# Swapping residues in a nanobody against a DUF5615 protein

The target, a DUF5615 domain-containing protein from Chloroflexota: MKEEDNKTPPKLLLDEHIWLYLAKLLREQGFDVTHVNEVDLVATPDNKIMEYAISKKMAVVTFNIKDYIPLAIQYVEDGKEHYGVVVSKELSRGELQKRVIKLLKNVTAEELMNSVRYL

The starting nanobody: QVQLQESGGGLVQPGGSLRLSCAASGTISDILLMGWYRQAPGKERELVASISSRGKIYYAESVEGRFTISRDNVKNTLYLQMNSLKPEDTAMYYCRDFFGGSWGQGTQVTVSS

This is the structural model for those sequences.
């Protein structure tokens, strides 16, 4: 059984600066969302977070635009795959929740592969 | 907003050549990374080649030495020159802007005797 339906919402890994409770809120709505705190990746280098996300077929959601955009581009330039990187400047909790839900409802896992999106 | 349109596909014999074009509706010099993907029936899309705005190029191992990616910022067009074509190159070919997330509708390349 393949999880990668053409229409499947992406799986998300929220980095440490994102509101921790958001992952639980989104899981209660049926989405596959994990926070790095829940898998003991707090204070972990960005490349290690990317490696973990790839191993679990997850897109990374982060406020760290400066570091993650070049990392995501480098993967593709080097012929490596990733499952997407979603970046944003810092947002209020309500706006963050609204935009992440919009992403999950409108972008498929396939569409997000090897790409960078702004939230 | 950049819209992408692929062209140049067709039916070709093994050993032949085709040149694919991807015309952009806007300025491609602002696009940090563009590339070509392909998808054969029943297979996942795979990255074939990419080129950054600074000219760094990647090729998949299966096409290296046979395919050449280039971009023309004046004409706002991305190209894929495909030489020494093989039946396994048969696929729908797609152009992509990595930040815009857009896919074109694709152009079919069929390599058969």
């Amino acid at each position: 059984m393949k999880e990668e339906d053409n229409k499947t919402p992406p799986k998300l890994l929220l980095d440490e600066h994102i509101w921790l409770y958001l992952a639980k809120l989104l899981r209660e709505q049926g989405f596959d969302v994990t926070h790095v705190n829940e898998v003991d990746l707090v204070a972990t280098p960005d490349n290690k977070i990317m490696e973990y996300a790839i191993s679990k077929k997850m897109a990374v959601v982060t406020f760290n635009i400066k570091d993650y955009i070049p990392l995501a581009i480098q993967y593709v330039e080097d012929g490596k795959e990733h499952y997407g990187v979603v970046v944003s400047k810092e947002l209020s909790r309500g706006e963050l929740q609204k935009r992440v839900i919009k992403l999950l409802k409108n972008v498929t896992a396939e569409e997000l592969m090897n790409s960078v999106r702004y939230l | 907003q950049v819209q992408l349109q692929e062209s140049g596909g067709g039916l070709v014999q093994p050993g032949g050549s085709l040149r694919l074009s991807c015309a952009a509706s806007g300025t491609i010099s602002d696009i940090l990374l563009m590339g070509w993907y392909r998808q054969a029936p029943g297979k996942e899309r795979e990255l074939v080649a990419s080129i950054s705005s600074r000219g760094k190029i990647y090729y998949a191992e299966s096409v290296e030495g046979r395919f050449t990616i280039s971009r023309d910022n004046v004409k706002n067009t991305l190209y894929l020159q495909m030489n020494s074509l093989k039946p396994e190159d048969t696929a729908m070919y797609y152009c992509r802007d990595f930040f815009g997330g857009s896919w074109g509708q694709g152009t079919q390349v069929t390599v058969s005797s």

The site spans the target's helical residues Ile69, Ile73 and Val76 to Asp78, adjoining Gly79, and a stretch of loop, helix and strand from Val107 to Tyr118. Numbering is sequential along each chain, without an antibody scheme.

All structures and binding changes here come from a computational model judging predicted interfaces, with nothing measured. Each candidate is compared with the parent sequence, the best design so far. Swapped residues always belong to the nanobody, which starts without a reliable pose.

## Candidate 1

What happens when CDR3's Phe99 goes to Tyr?

The predicted effect is negative. The swap adds a hydroxyl to the ring, but neither version docks reliably, so contacts cannot explain the loss.

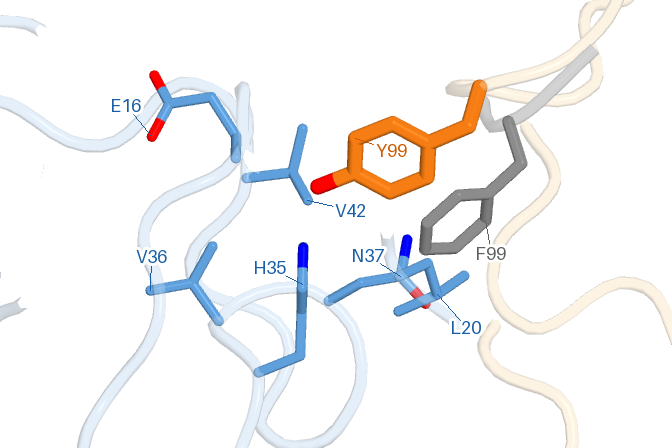
Phe99 to Tyr near target Glu16, Leu20 and His35, with the old binder overlaid on the new pose, the old side chain gray, the new orange and target residues blue. Each close-up shows one of several predicted models, with close polar atoms joined by dashes; the description keeps to bonds found in a majority of the models.

## Candidate 2

How does Gly100 to Arg in CDR3 fare?

It ranks about level. A long, charged side chain replaces flexible glycine, the pose stays uncertain, and the parent sequence is kept.

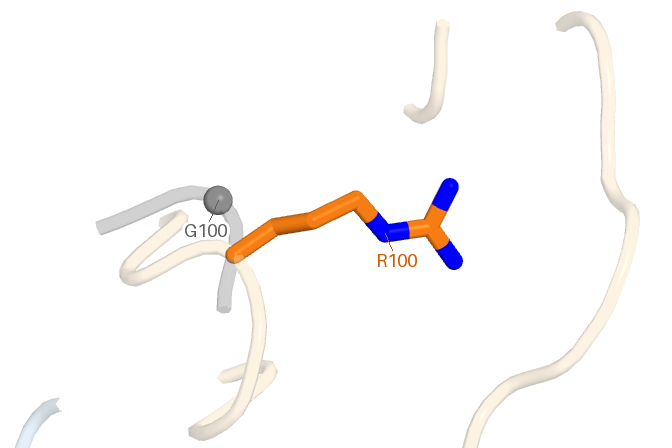
Gly100 to Arg, with no target residue close enough to draw.

## Candidate 3

What about Leu33 to Tyr, Ser50 to Tyr and Gly101 to Glu, one in each CDR?

The candidate ranks lower. Two rings and a negative charge produce no dependable pose, and their effects cannot be separated.

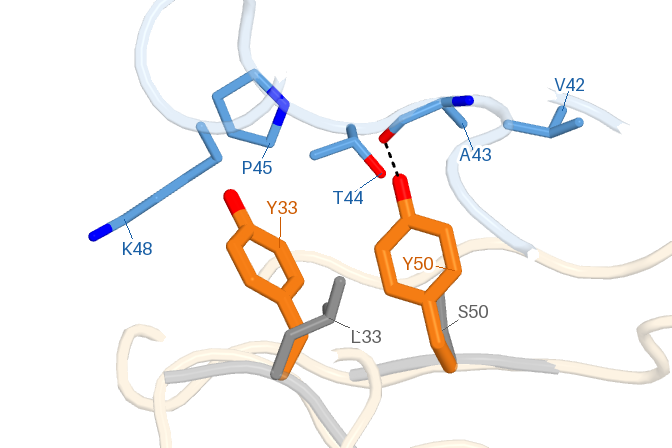
Leu33 to Tyr and Ser50 to Tyr near target Val42, Pro45 and Lys48, with the old binder overlaid.

## Candidate 4

What follows from Ser52 to Lys and Lys56 to Asp in CDR2, with Gly101 to Asp?

The predicted effect is negative. Three positions change charge, but docking remains too uncertain to say which matters.

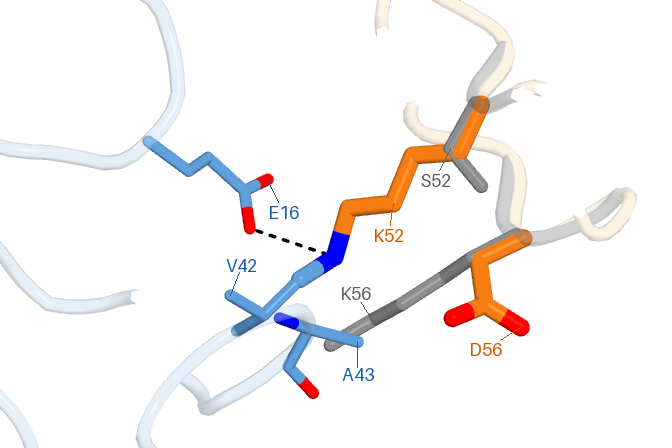
Ser52 to Lys and Lys56 to Asp near target Glu16, Val42 and Ala43, with the old binder overlaid.

## Candidate 5

How does Leu33 to Arg do alongside Ser50 to Tyr?

This pair ranks lower, still without a settled pose. It shares Tyr50 with candidate 3, but both also remove Leu33, so either position could be responsible.

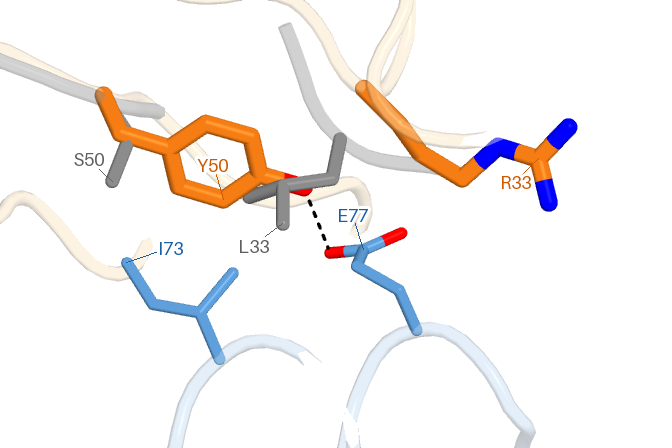
Leu33 to Arg and Ser50 to Tyr near target Ile73 and Glu77, with the old binder overlaid.

## Candidate 6

What does Tyr58 to His do in CDR2?

The predicted effect is neutral. The smaller ring leaves docking unresolved, and Tyr58 stays.

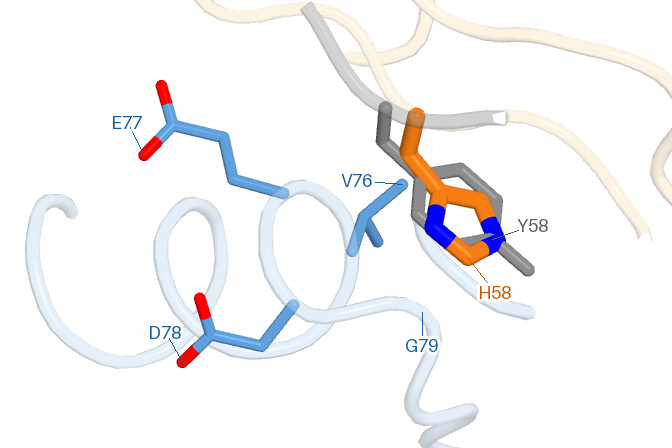
Tyr58 to His near target Val76, Glu77, Asp78 and Gly79.

## Candidate 7

What if Leu33 goes to Pro, Lys56 to Ala and Tyr58 to Trp?

Together they rank lower. Proline constrains CDR1 while CDR2 loses a charge and gains bulk, but no trustworthy pose points to a cause.

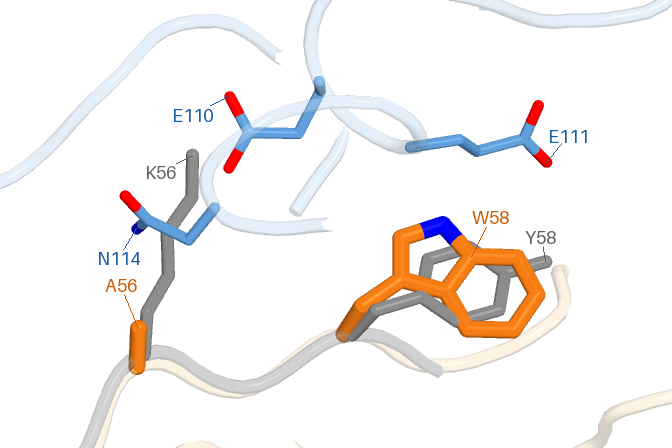
Lys56 to Ala and Tyr58 to Trp near target Glu110, Glu111 and Asn114, with the old binder overlaid.

## Candidate 8

How does Phe99 to Thr compare?

Its predicted effect is negative, again with uncertain docking. Since Tyr also loses here, the position may prefer a large, wholly nonpolar side chain.

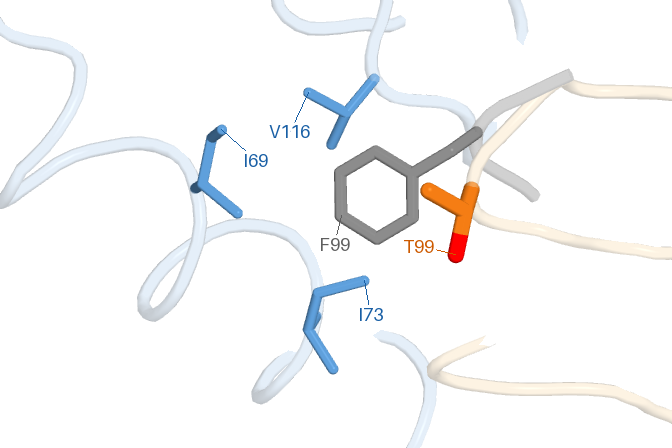
Phe99 to Thr near target Ile69, Ile73 and Val116.

## Candidate 9

What comes of Ser52 to Lys, with Arg96 to Trp and Phe98 to Ser in CDR3?

The combination ranks lower. CDR3 gives up a charge and moves its aromatic bulk, with no firm pose to explain the result.

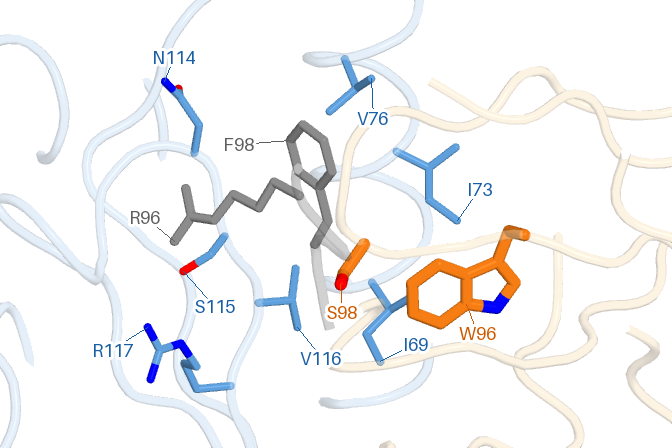
Arg96 to Trp and Phe98 to Ser near target Val76, Asn114 and Val116.

## Candidate 10

What does Ser102 to Arg do in CDR3?

It ranks higher and becomes the parent sequence. The nanobody now has a credible pose, yet Arg102 makes no lasting contact with the target. The benefit may be indirect, through loop shape or overall charge.

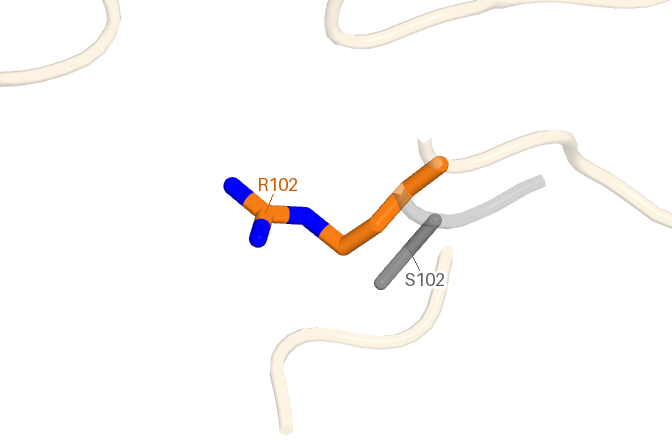
Ser102 to Arg, with no target residue close enough to draw.

## Candidate 11

How do Tyr58 to Leu and Phe98 to Tyr fare together?

The predicted effect is negative. In the parent sequence, Tyr58 rests against target Asp78 and Gly79. Phe98 touches target Val76 and Asn114 and forms a backbone-to-backbone hydrogen bond with Val116. The candidate loses its reliable pose, and either swap could be the reason.

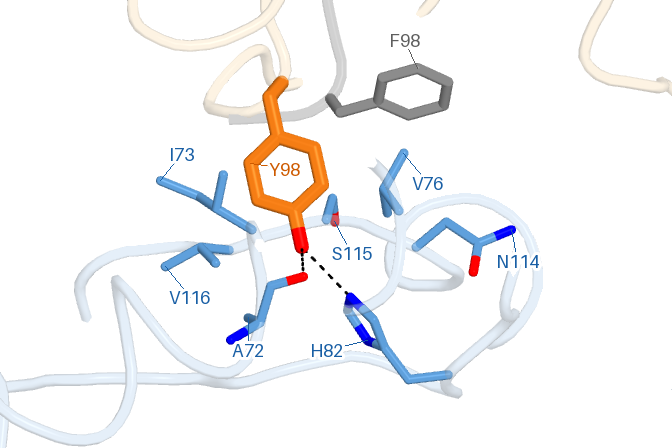
Phe98 to Tyr near target Val76, Asn114 and Val116.

## Candidate 12

What about Ser52 to Gly with Arg96 to Phe?

This candidate ranks far lower. Ser52 in the parent sequence lies against target Glu77 and hydrogen-bonds to it, while Arg96 hydrogen-bonds to the target backbone at Glu111 and Met113. Neither replacement has a side-chain donor, which plausibly explains why docking becomes uncertain.

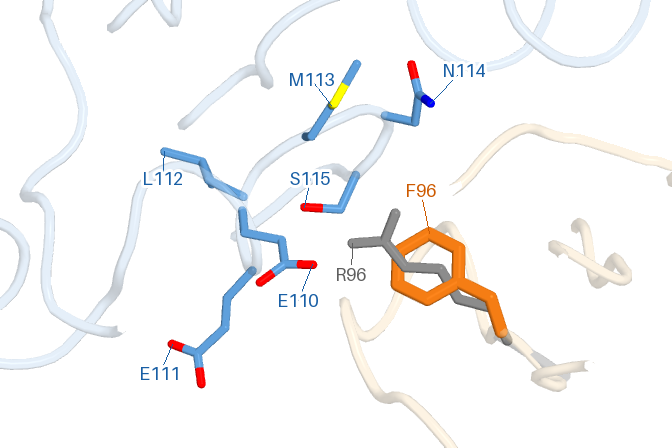
Arg96 to Phe near target Glu111 and Met113, with the candidate overlaid on the earlier pose.

## Candidate 13

What happens with Leu33 to Val, Tyr58 to Met and Phe98 to Trp?

The trio ranks lower, with no dependable pose. Leu33 and Phe98 both contact target Val76 in the parent sequence, and Tyr58 covers Asp78 and Gly79. Changing all three shapes may spoil the fit around this end of the helix.

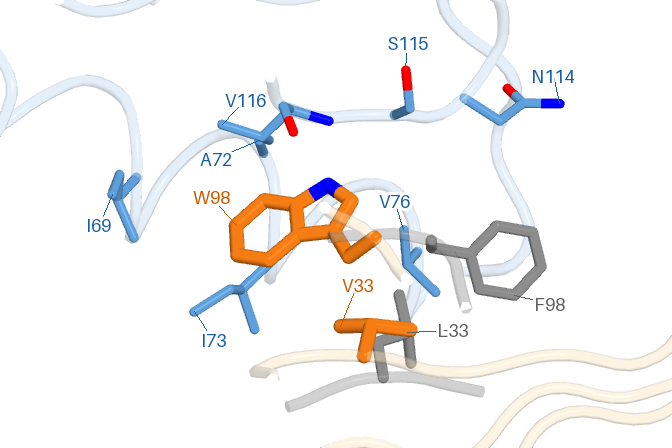
Leu33 to Val and Phe98 to Trp near target Ile73, Val76 and Asn114.

## Candidate 14

How does Arg54 to Tyr in CDR2 compare?

The predicted effect is negative. Arg54 forms a salt bridge with target Glu77, which uncharged tyrosine cannot reproduce, and the pose becomes unreliable. Either lost charge or the added ring might be responsible.

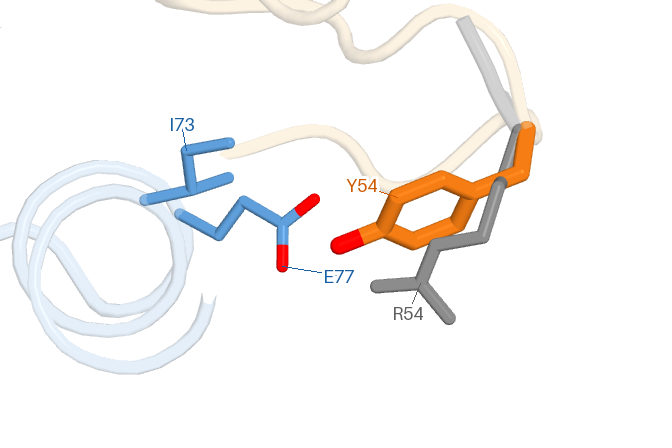
Arg54 to Tyr near target Ile73 and Glu77, with the candidate overlaid on the earlier pose.

## Candidate 15

What follows from Tyr58 to Thr with Phe99 to Tyr?

The pair ranks far lower and no longer docks convincingly. Threonine offers less surface to target Asp78 and Gly79. Phe99 sits against target Val116 and Tyr118 in the parent sequence, where a hydroxyl may be unwelcome. That fits candidate 1, although neither swap is isolated here.

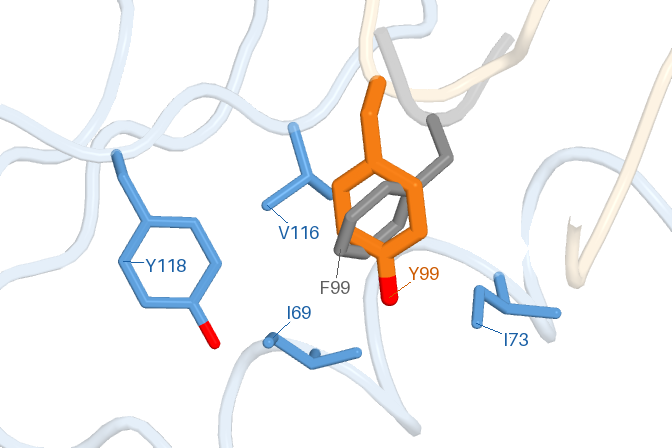
Phe99 to Tyr near target Ile69, Ile73, Val116 and Tyr118.

## Candidate 16

What do Lys56 to Arg and Phe98 to His do?

The predicted effect is strongly positive, and both enter the parent sequence. Lys56 lies against target Glu77 but forms a salt bridge only with Asp78. Arg56 bridges both, as suits its broad charged group. His98 keeps phenylalanine's contacts with target Val76, Asn114 and Val116.

Elsewhere, Leu33 and Phe99 gain contact with target Ile73, and Gly100 gains a backbone hydrogen bond to Val116. The nanobody may be seated more closely, though neither swap can take the credit alone.

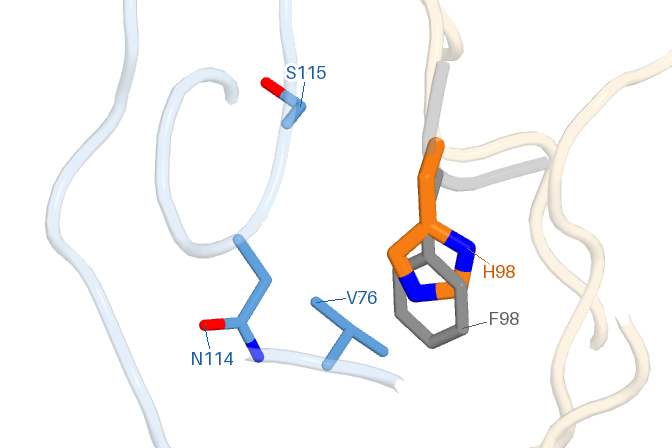
Phe98 to His near target Val76, Asn114 and Ser115.

## Candidate 17

What if Arg54 goes to Ser, Gly100 to Arg and Gly101 to Ala?

The candidate ranks higher, and all three swaps are kept. In this parent sequence Arg54 no longer has a stable contact, so it may be dispensable; Ser54 just brushes target Glu77. Arg100 only grazes target Ser115 and Val116, giving up glycine's backbone hydrogen bonds to Val116 and Arg117.

Gly101 skims target Glu111 and Arg117, whereas Ala101 nestles against Val107. That nonpolar contact may help, but the contacts only partly explain the gain.

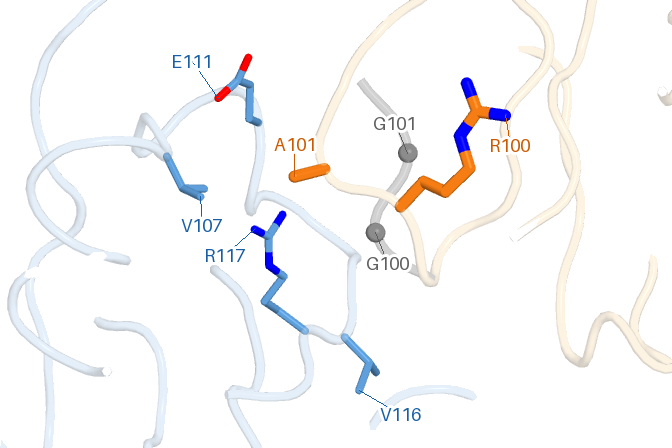
Gly100 to Arg and Gly101 to Ala near target Val107, Glu111, Val116 and Arg117.

## What the predictions favor

Candidate 17 is the best overall, ranking far above the start with a confidently predicted interface: QVQLQESGGGLVQPGGSLRLSCAASGTISDILLMGWYRQAPGKERELVASISSSGRIYYAESVEGRFTISRDNVKNTLYLQMNSLKPEDTAMYYCRDHFRARWGQGTQVTVSS

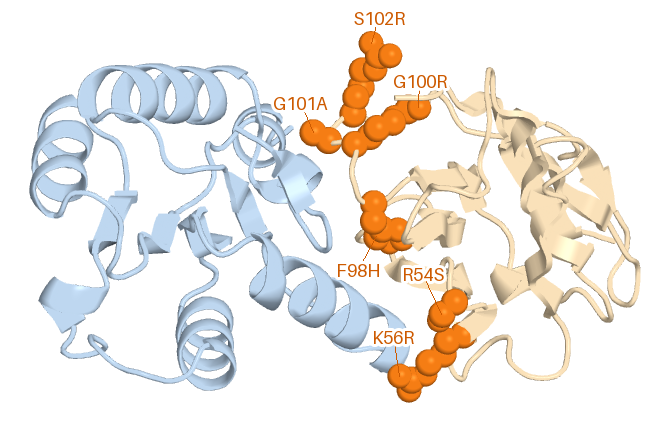
The final complex, with the target pale blue, the nanobody pale orange and side chains that differ from the start as orange spheres.

The predictions favor nonpolar cover for the target's helix. Nanobody Leu32, Leu33 and Phe99 meet Ile73, with Leu33 also reaching Val76 and Phe99 reaching Ile69 and Val116. The acidic end of that helix suits donors and positive charge: Ser52 hydrogen-bonds to Glu77, Arg56 bridges Glu77 and Asp78, and Tyr58's ring lies over both acids and Gly79.

Along the target's other stretch, nanobody Arg96 hydrogen-bonds to the backbone of Glu111 and Met113, and framework Tyr37 to Asn114. A compact ring, His98, fits against Val76 and Asn114 while its backbone pairs with Val116. Small Ala101 meets Val107, and framework Trp103 rests on Glu111. Arg102 is favored despite lacking a steady contact.

The clearest swaps to avoid are Phe99 to Tyr or Thr and Arg54 to Tyr, each unfavorable alone. Replacing Leu33, Ser52 or Arg96, removing the ring at 58, or enlarging the ring at 98 also accompanies lower ranks, though only in combinations. Overall, the predictions favor nonpolar packing on the helix, hydrogen bonds to the exposed backbone, and positive charge facing the target's Glu77 and Asp78.